Substitutions in a nanobody designed against a ribosomal subunit interface protein

The target was a ribosomal subunit interface protein from Mycoplasmatota, possibly a single domain of it. The site lay along a polar, acidic helical face and the loops beside it. All structures and binding effects described here were computed, and none was measured.

Target sequence: MNFTIRWKDCKKSDAIANHLQNKMDNFQDFHFVEDDGKVEIVYYAKQNKYTCRMNVHVKTKGIIRAEANAYDVITSINDCANKITDQLRRVKTQFKDR

Starting nanobody sequence: QVQLQESGGGLEQAGDSLRLSCAASGLTYNVPTAGWFRQAPGKEREFVAYISFSGKRTYYTNSVKGRFTISRDNAKNTVYLQMNSLKPEDTAVYYCARTKRSREVVRESLYIYWGQGTQVTVSS

Residues were numbered sequentially along each chain, not by an antibody scheme. The helical part of the site comprised target D14, N18, Q21, N22, D25, N26, Q28 and D29, and the loops supplied M1, N2, F30, H31, V33 and D35. In the starting model, the nanobody's CDR1 lay near target D14 and Q21, CDR2 ran from Q21 to D29, and CDR3 reached the loops. Each candidate was made from, and compared with, the best design so far, called the reference. All substitutions were in the nanobody.

Candidate 1, R57Y in CDR2, was predicted to weaken binding greatly. R57 had formed salt bridges with target D25 and D29, hydrogen-bonded to the D25 backbone and packed against Q28. The candidate could not be placed reliably on the target. Tyrosine carries no charge, and the starting design may have had too little other support to absorb that loss.

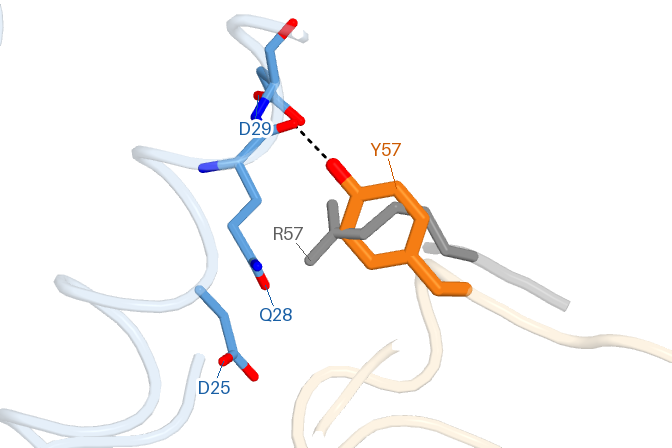
R57Y beside target D25, Q28 and D29, with the old side chain in gray, the new one in orange and target residues in blue. Dashes in these pictures mark polar contacts in a single prediction; some don't hold up in repeat predictions, and the text doesn't count them.

Candidate 2 combined Y29W in CDR1 with R101D in CDR3, and predicted binding weakened sharply. Y29 had rested against target I5 and A17, while R101 only grazed D35. No dependable binding mode emerged. The larger indole may have fitted poorly, or the new aspartate may have been repelled by D35.

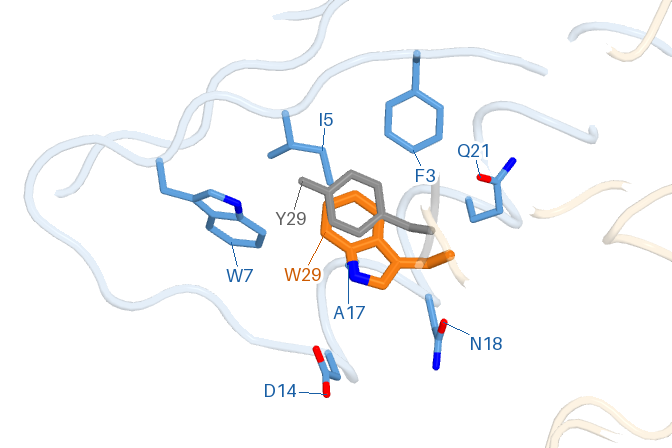
Y29W, overlaid on the reference pose, with target I5, D14 and A17 among the residues drawn.

In candidate 3, Y29I, F53Y and S54G together were predicted to weaken binding substantially, leaving the pose uncertain. Besides replacing the ring that met target I5 and A17, they added a hydroxyl to the CDR2 ring lying on Q21 and N22, and removed the serine hydroxyl that bonded to D25. Their separate effects could not be resolved.

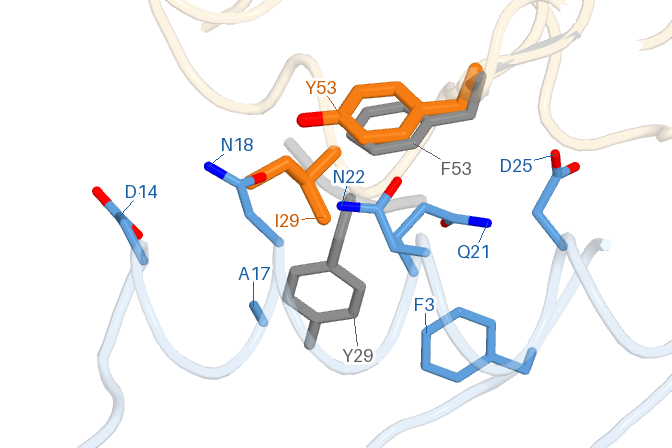
F53Y and Y29I, overlaid on the reference pose, near target A17, Q21 and N22.

Candidate 4 carried Y29V and S102R, which were predicted to make binding much weaker. In CDR3, S102 had hydrogen-bonded to target Q28 and D35, engaging D35 through its backbone as well. No credible complex was obtained. Although arginine complements aspartate in charge, it may have been too long here, and valine offered less surface than tyrosine to target I5 and A17.

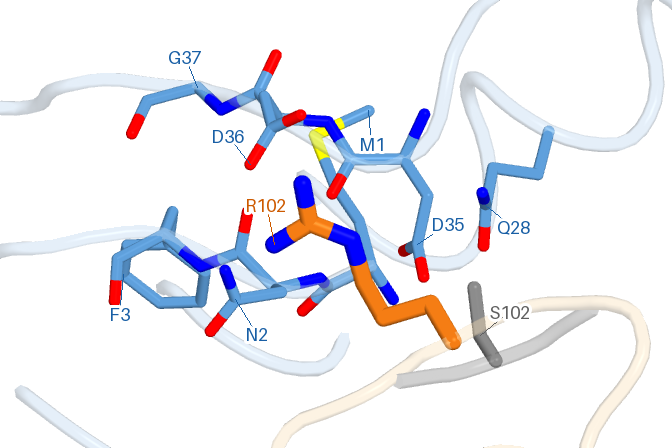
S102R, overlaid on the reference pose, near target Q28 and D35.

With S52K, R57Y and K100T, candidate 5 showed a large predicted weakening of binding and no well-defined pose. S52 had made only marginal contact with target D25, R57 had paired with D25 and D29, and K100 had leaned on N2. R57Y alone had already been unfavorable in this background, so little could be concluded about the other two.

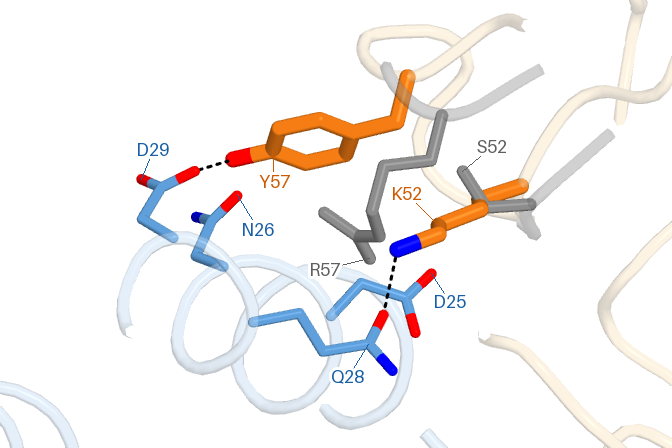
R57Y and S52K with target D25, N26, Q28 and D29.

Candidate 6 introduced Y29L, P32I and F53L and was predicted to bind far more weakly. Nanobody P32 and F53 had both lain against target Q21, with F53 also covering N22 and Y29 meeting I5 and A17. The model did not settle on a pose. The replacements were all hydrophobic, which suggested that ring shape or loop rigidity mattered somewhere in this group.

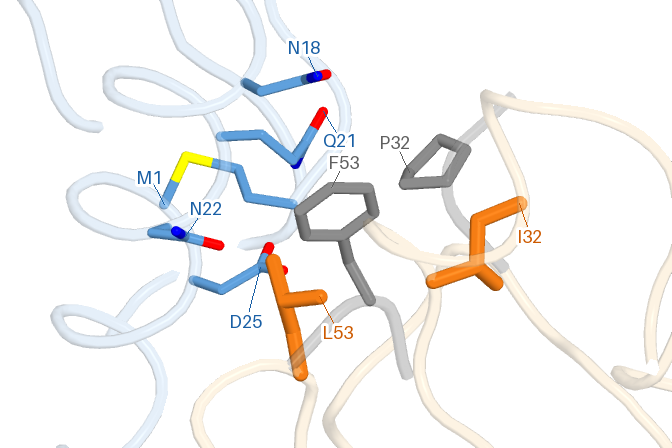
F53L and P32I near target N18, Q21 and N22.

L27P, Y29W and F53L made up candidate 7, for which predicted binding weakened severely. The original residues had packed along the target helix, L27 at D14, Y29 at A17 and F53 at Q21 and N22. No trustworthy placement remained. Proline could have distorted CDR1, but either of the aromatic replacements could also have been responsible.

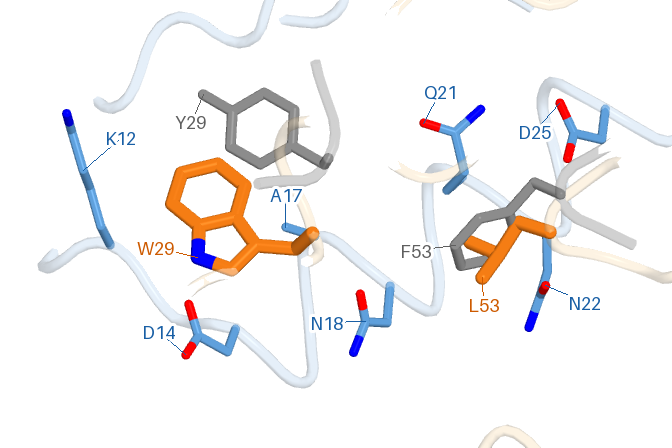
F53L and Y29W near target D14, A17, Q21 and N22.

Candidate 8, S54N in CDR2, was predicted to strengthen binding. Serine had directed its contacts at target D25. Asparagine gave up the side-chain bond to D25 but kept the backbone bond and packing there, and added hydrogen bonds to N26 and D29. Elsewhere, nanobody Y29 gained packing and a hydrogen bond with target D14, while K56 lost its bond to N26. The amide, both a donor and an acceptor, probably helped by spanning more of the polar helix. This candidate became the reference.

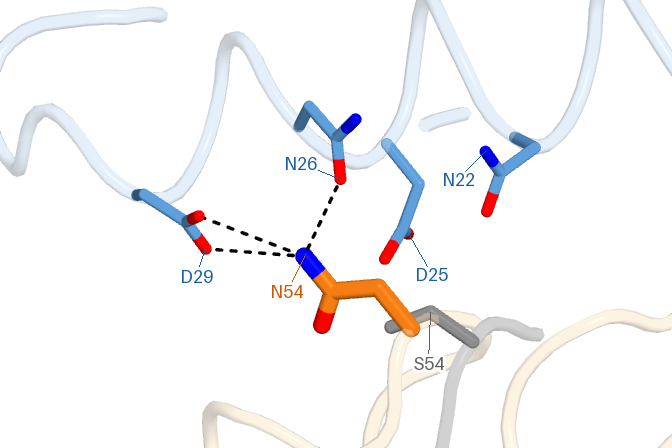
S54N with target N22, D25, N26 and D29.

In candidate 9, R57P was predicted to weaken binding drastically, and the complex could not be modelled with confidence. Proline could replace neither the arginine's salt bridges with target D25 and D29 nor its hydrogen bond to the D25 backbone. It probably also lacked the reach to cover Q28, and may have strained CDR2.

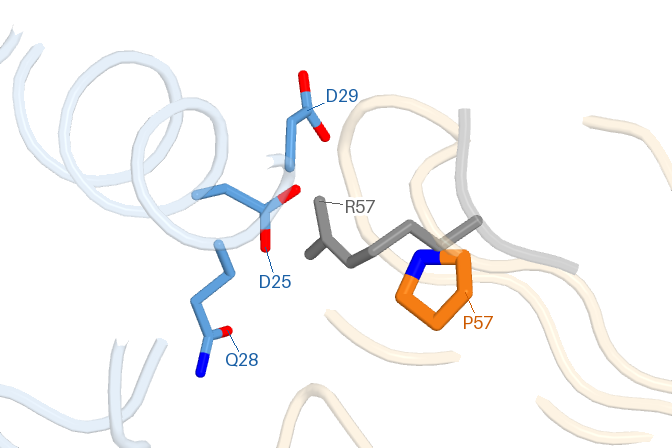
R57P, overlaid on the reference pose, with target D25, Q28 and D29.

Candidate 10 contained only S102N, which was predicted to weaken binding markedly. The serine had bonded to target Q28 and D35, whereas the asparagine variant had no reliable pose. Since both side chains can form hydrogen bonds, this position probably depended on the small size and exact placement of the serine hydroxyl.

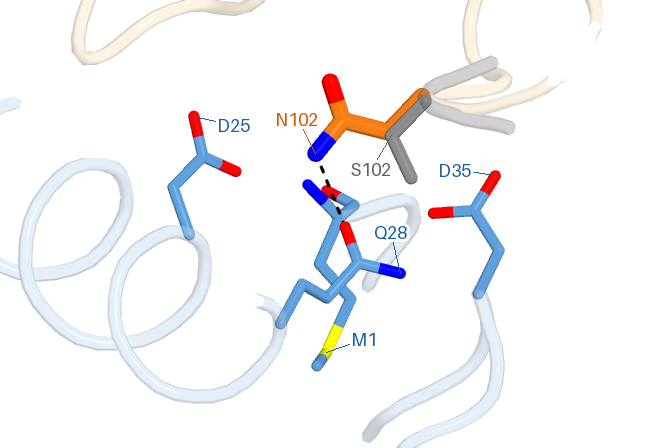
S102N with target M1, D25, Q28 and D35.

For candidate 11, P32L and R103T, the prediction was much weaker binding, with no convincing pose. P32 had contacted target Q21. In this reference, CDR3 residue R103 had hydrogen-bonded to the backbone of target F30, H31 and V33 and packed against H31. Threonine was probably too short to do the same, although losing the proline may also have loosened CDR1.

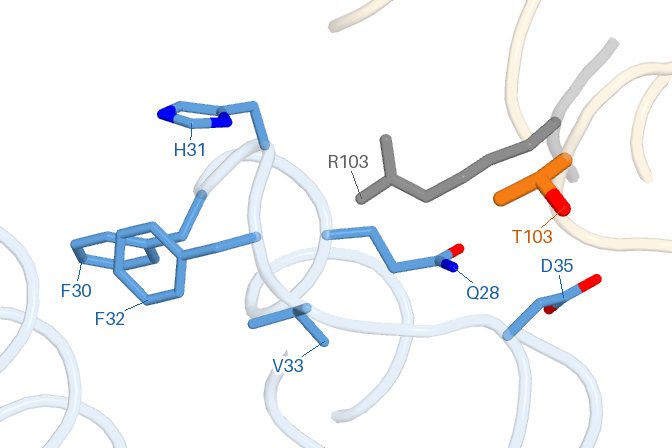
R103T, overlaid on the reference pose, near target F30, H31 and V33.

Candidate 12 paired L27D with N54F and was predicted to weaken binding considerably. Its orientation on the target was unresolved. Aspartate put a negative charge where leucine had touched target D14, and phenylalanine removed the amide that bonded to N26 and D29. Either mismatch could have accounted for the result.

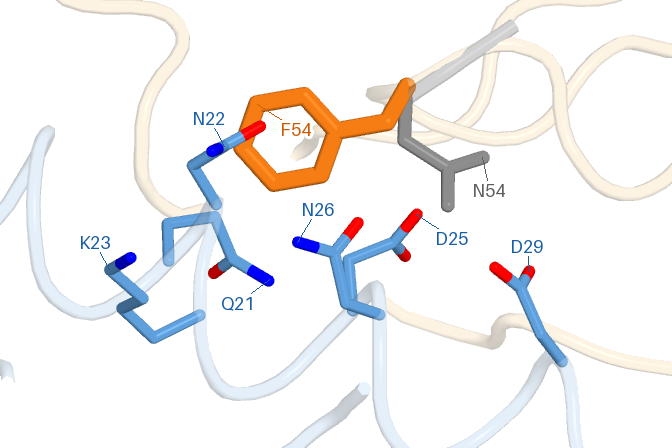
N54F, overlaid on the reference pose, near target D25, N26 and D29.

Candidate 13 carried L27R and E104G, and these were predicted to strengthen binding. R27 retained the leucine's packing on target D14 and added a salt bridge to it. Position 104 in CDR3 had no persistent target contact before or after, but nearby R101 gained a salt bridge with target D36 and R103 began to pack against D35. Both substitutions made the nanobody more positive, which plausibly suited the acidic site, though neither was tested alone. Both were carried into the new reference.

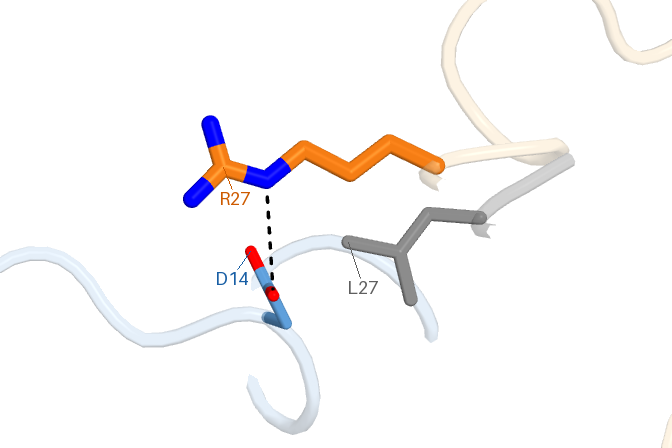
L27R with target D14.

R27D, N54Q and K56Y, in candidate 14, were predicted to weaken binding greatly, and no consistent pose was found. They reversed the charge facing target D14, lengthened the amide that bonded to N26 and D29, and removed the lysine that formed a salt bridge with D29. Poorer charge complementarity was a likely contributor.

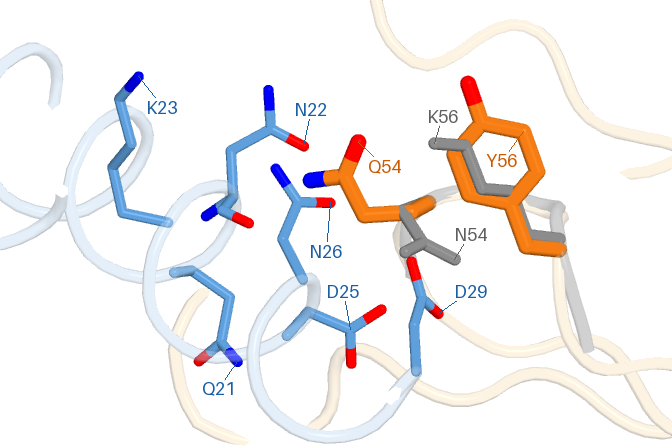
N54Q and K56Y, overlaid on the reference pose, near target D25, N26 and D29.

Candidate 15 comprised R27L, G104E and I112V; predicted binding became far weaker, without a dependable pose. Leucine could not keep the salt bridge to target D14, while positions 104 and 112 had made no lasting contact. Because this was simply candidate 8 with I112V, the contacts did not fully explain so large an effect.

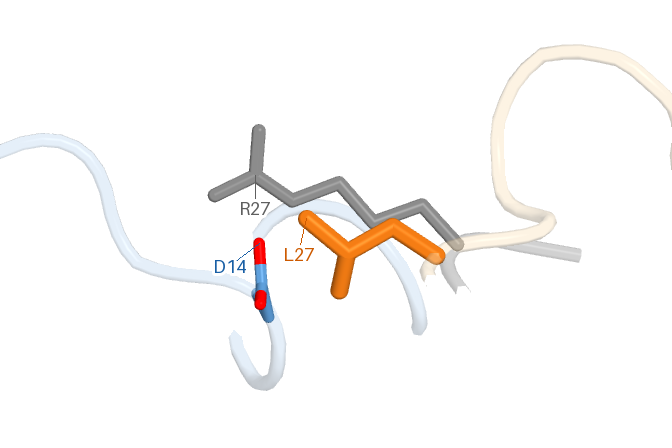
R27L, overlaid on the reference pose, with target D14.

In candidate 16, S102T and R103M were predicted to weaken binding steeply, leaving the complex ill-defined. S102 had bonded to target Q28 and D35, and R103 had bonded to the V33 backbone and lain against D35. Threonine kept a hydroxyl but added a potentially crowding methyl group, and methionine offered no side-chain hydrogen-bond donor. Either could have unseated CDR3.

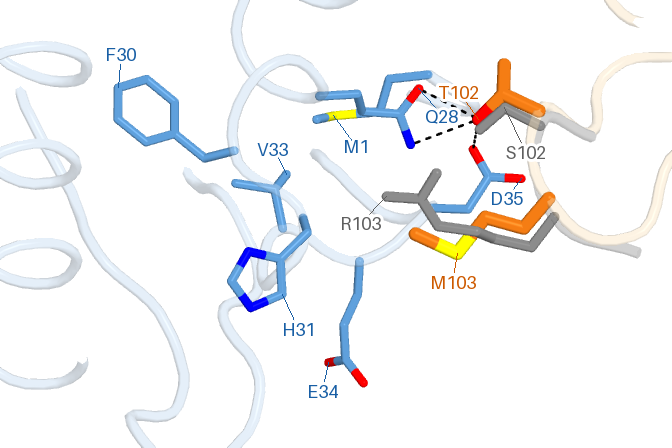
S102T and R103M near target Q28, V33 and D35.

Candidate 17 brought together T33V, R57Y and S109E and was predicted to strengthen binding. Y57 lacked the arginine's salt bridges but packed against target D25, N26 and Q28, hydrogen-bonding to the backbone of D25, N26 and D29 and to the D29 side chain. Nanobody F53 gained packing on target N18, and N54 on N22. In CDR1, R27 lost its packing on D14, and Y29 lost its bond to D14 and its packing on N18. Neither position 33 in CDR1 nor 109 in CDR3 made steady contact, before or after.

The contrast with candidate 1 suggested that the value of tyrosine depended on its context, perhaps the neighboring N54 or an indirect effect of the accompanying substitutions. No one change could be credited, and all three entered the reference.

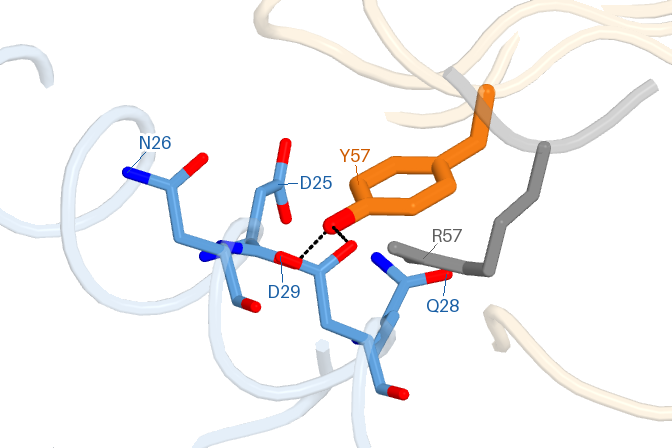
R57Y with target D25, N26, Q28 and D29.

Candidate 18, R103T, was predicted to weaken binding substantially. Threonine still packed against target D35 and bonded to it through its own backbone, and nanobody S102 gained a bond to the M1 backbone. However, the arginine's hydrogen bond to the V33 backbone disappeared. The new contacts apparently did not compensate for the lost reach and positive charge.

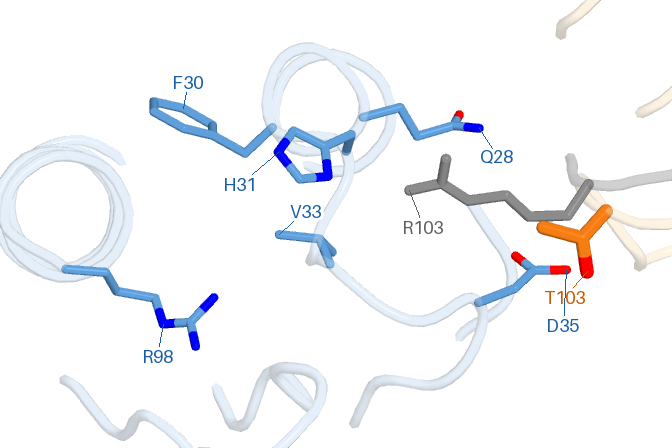
R103T near target H31, V33 and D35.

Candidate 17 was therefore the best design overall. It carried L27R, T33V, S54N, R57Y, E104G and S109E, had a confidently modelled interface, and was predicted to bind far more strongly than the starting nanobody.

Final nanobody sequence: QVQLQESGGGLEQAGDSLRLSCAASGRTYNVPVAGWFRQAPGKEREFVAYISFNGKYTYYTNSVKGRFTISRDNAKNTVYLQMNSLKPEDTAVYYCARTKRSRGVVREELYIYWGQGTQVTVSS

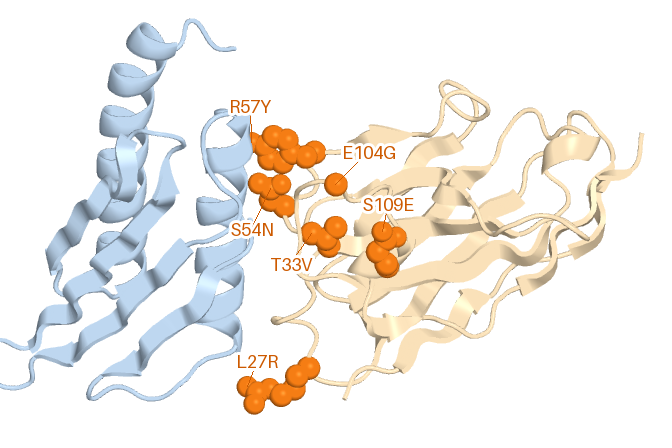
The final complex, with the target in pale blue, the nanobody in pale orange and side chains differing from the start as orange spheres.

Overall, the predictions favored a binder that met the target helix with hydrogen-bonding groups, rings and well-placed positive charges. CDR2 carried much of the interface: F53 lay over target N18, Q21 and N22, a short amide at 54 engaged N22, D25 and N26, and K56 paired with D29. Position 57 suited a large hydrogen-bond donor spanning target D25 to D29, with tyrosine favored only in the later background. In CDR1, the preferred design placed arginine at 27 opposite target D14 and proline at 32 against Q21. In CDR3, K100 rested on target N2, R101 and a small serine at 102 held D35, and a long arginine at 103 reached the V33 backbone.

The clearest changes to avoid, each predicted to weaken binding on its own, were proline at 57, asparagine at 102, threonine at 103, and tyrosine at 57 in the unmodified starting design. The predictions also disfavored aspartate opposite target D14 or D35 and replacement of nanobody Y29, P32 or F53, although that evidence came only from combined substitutions.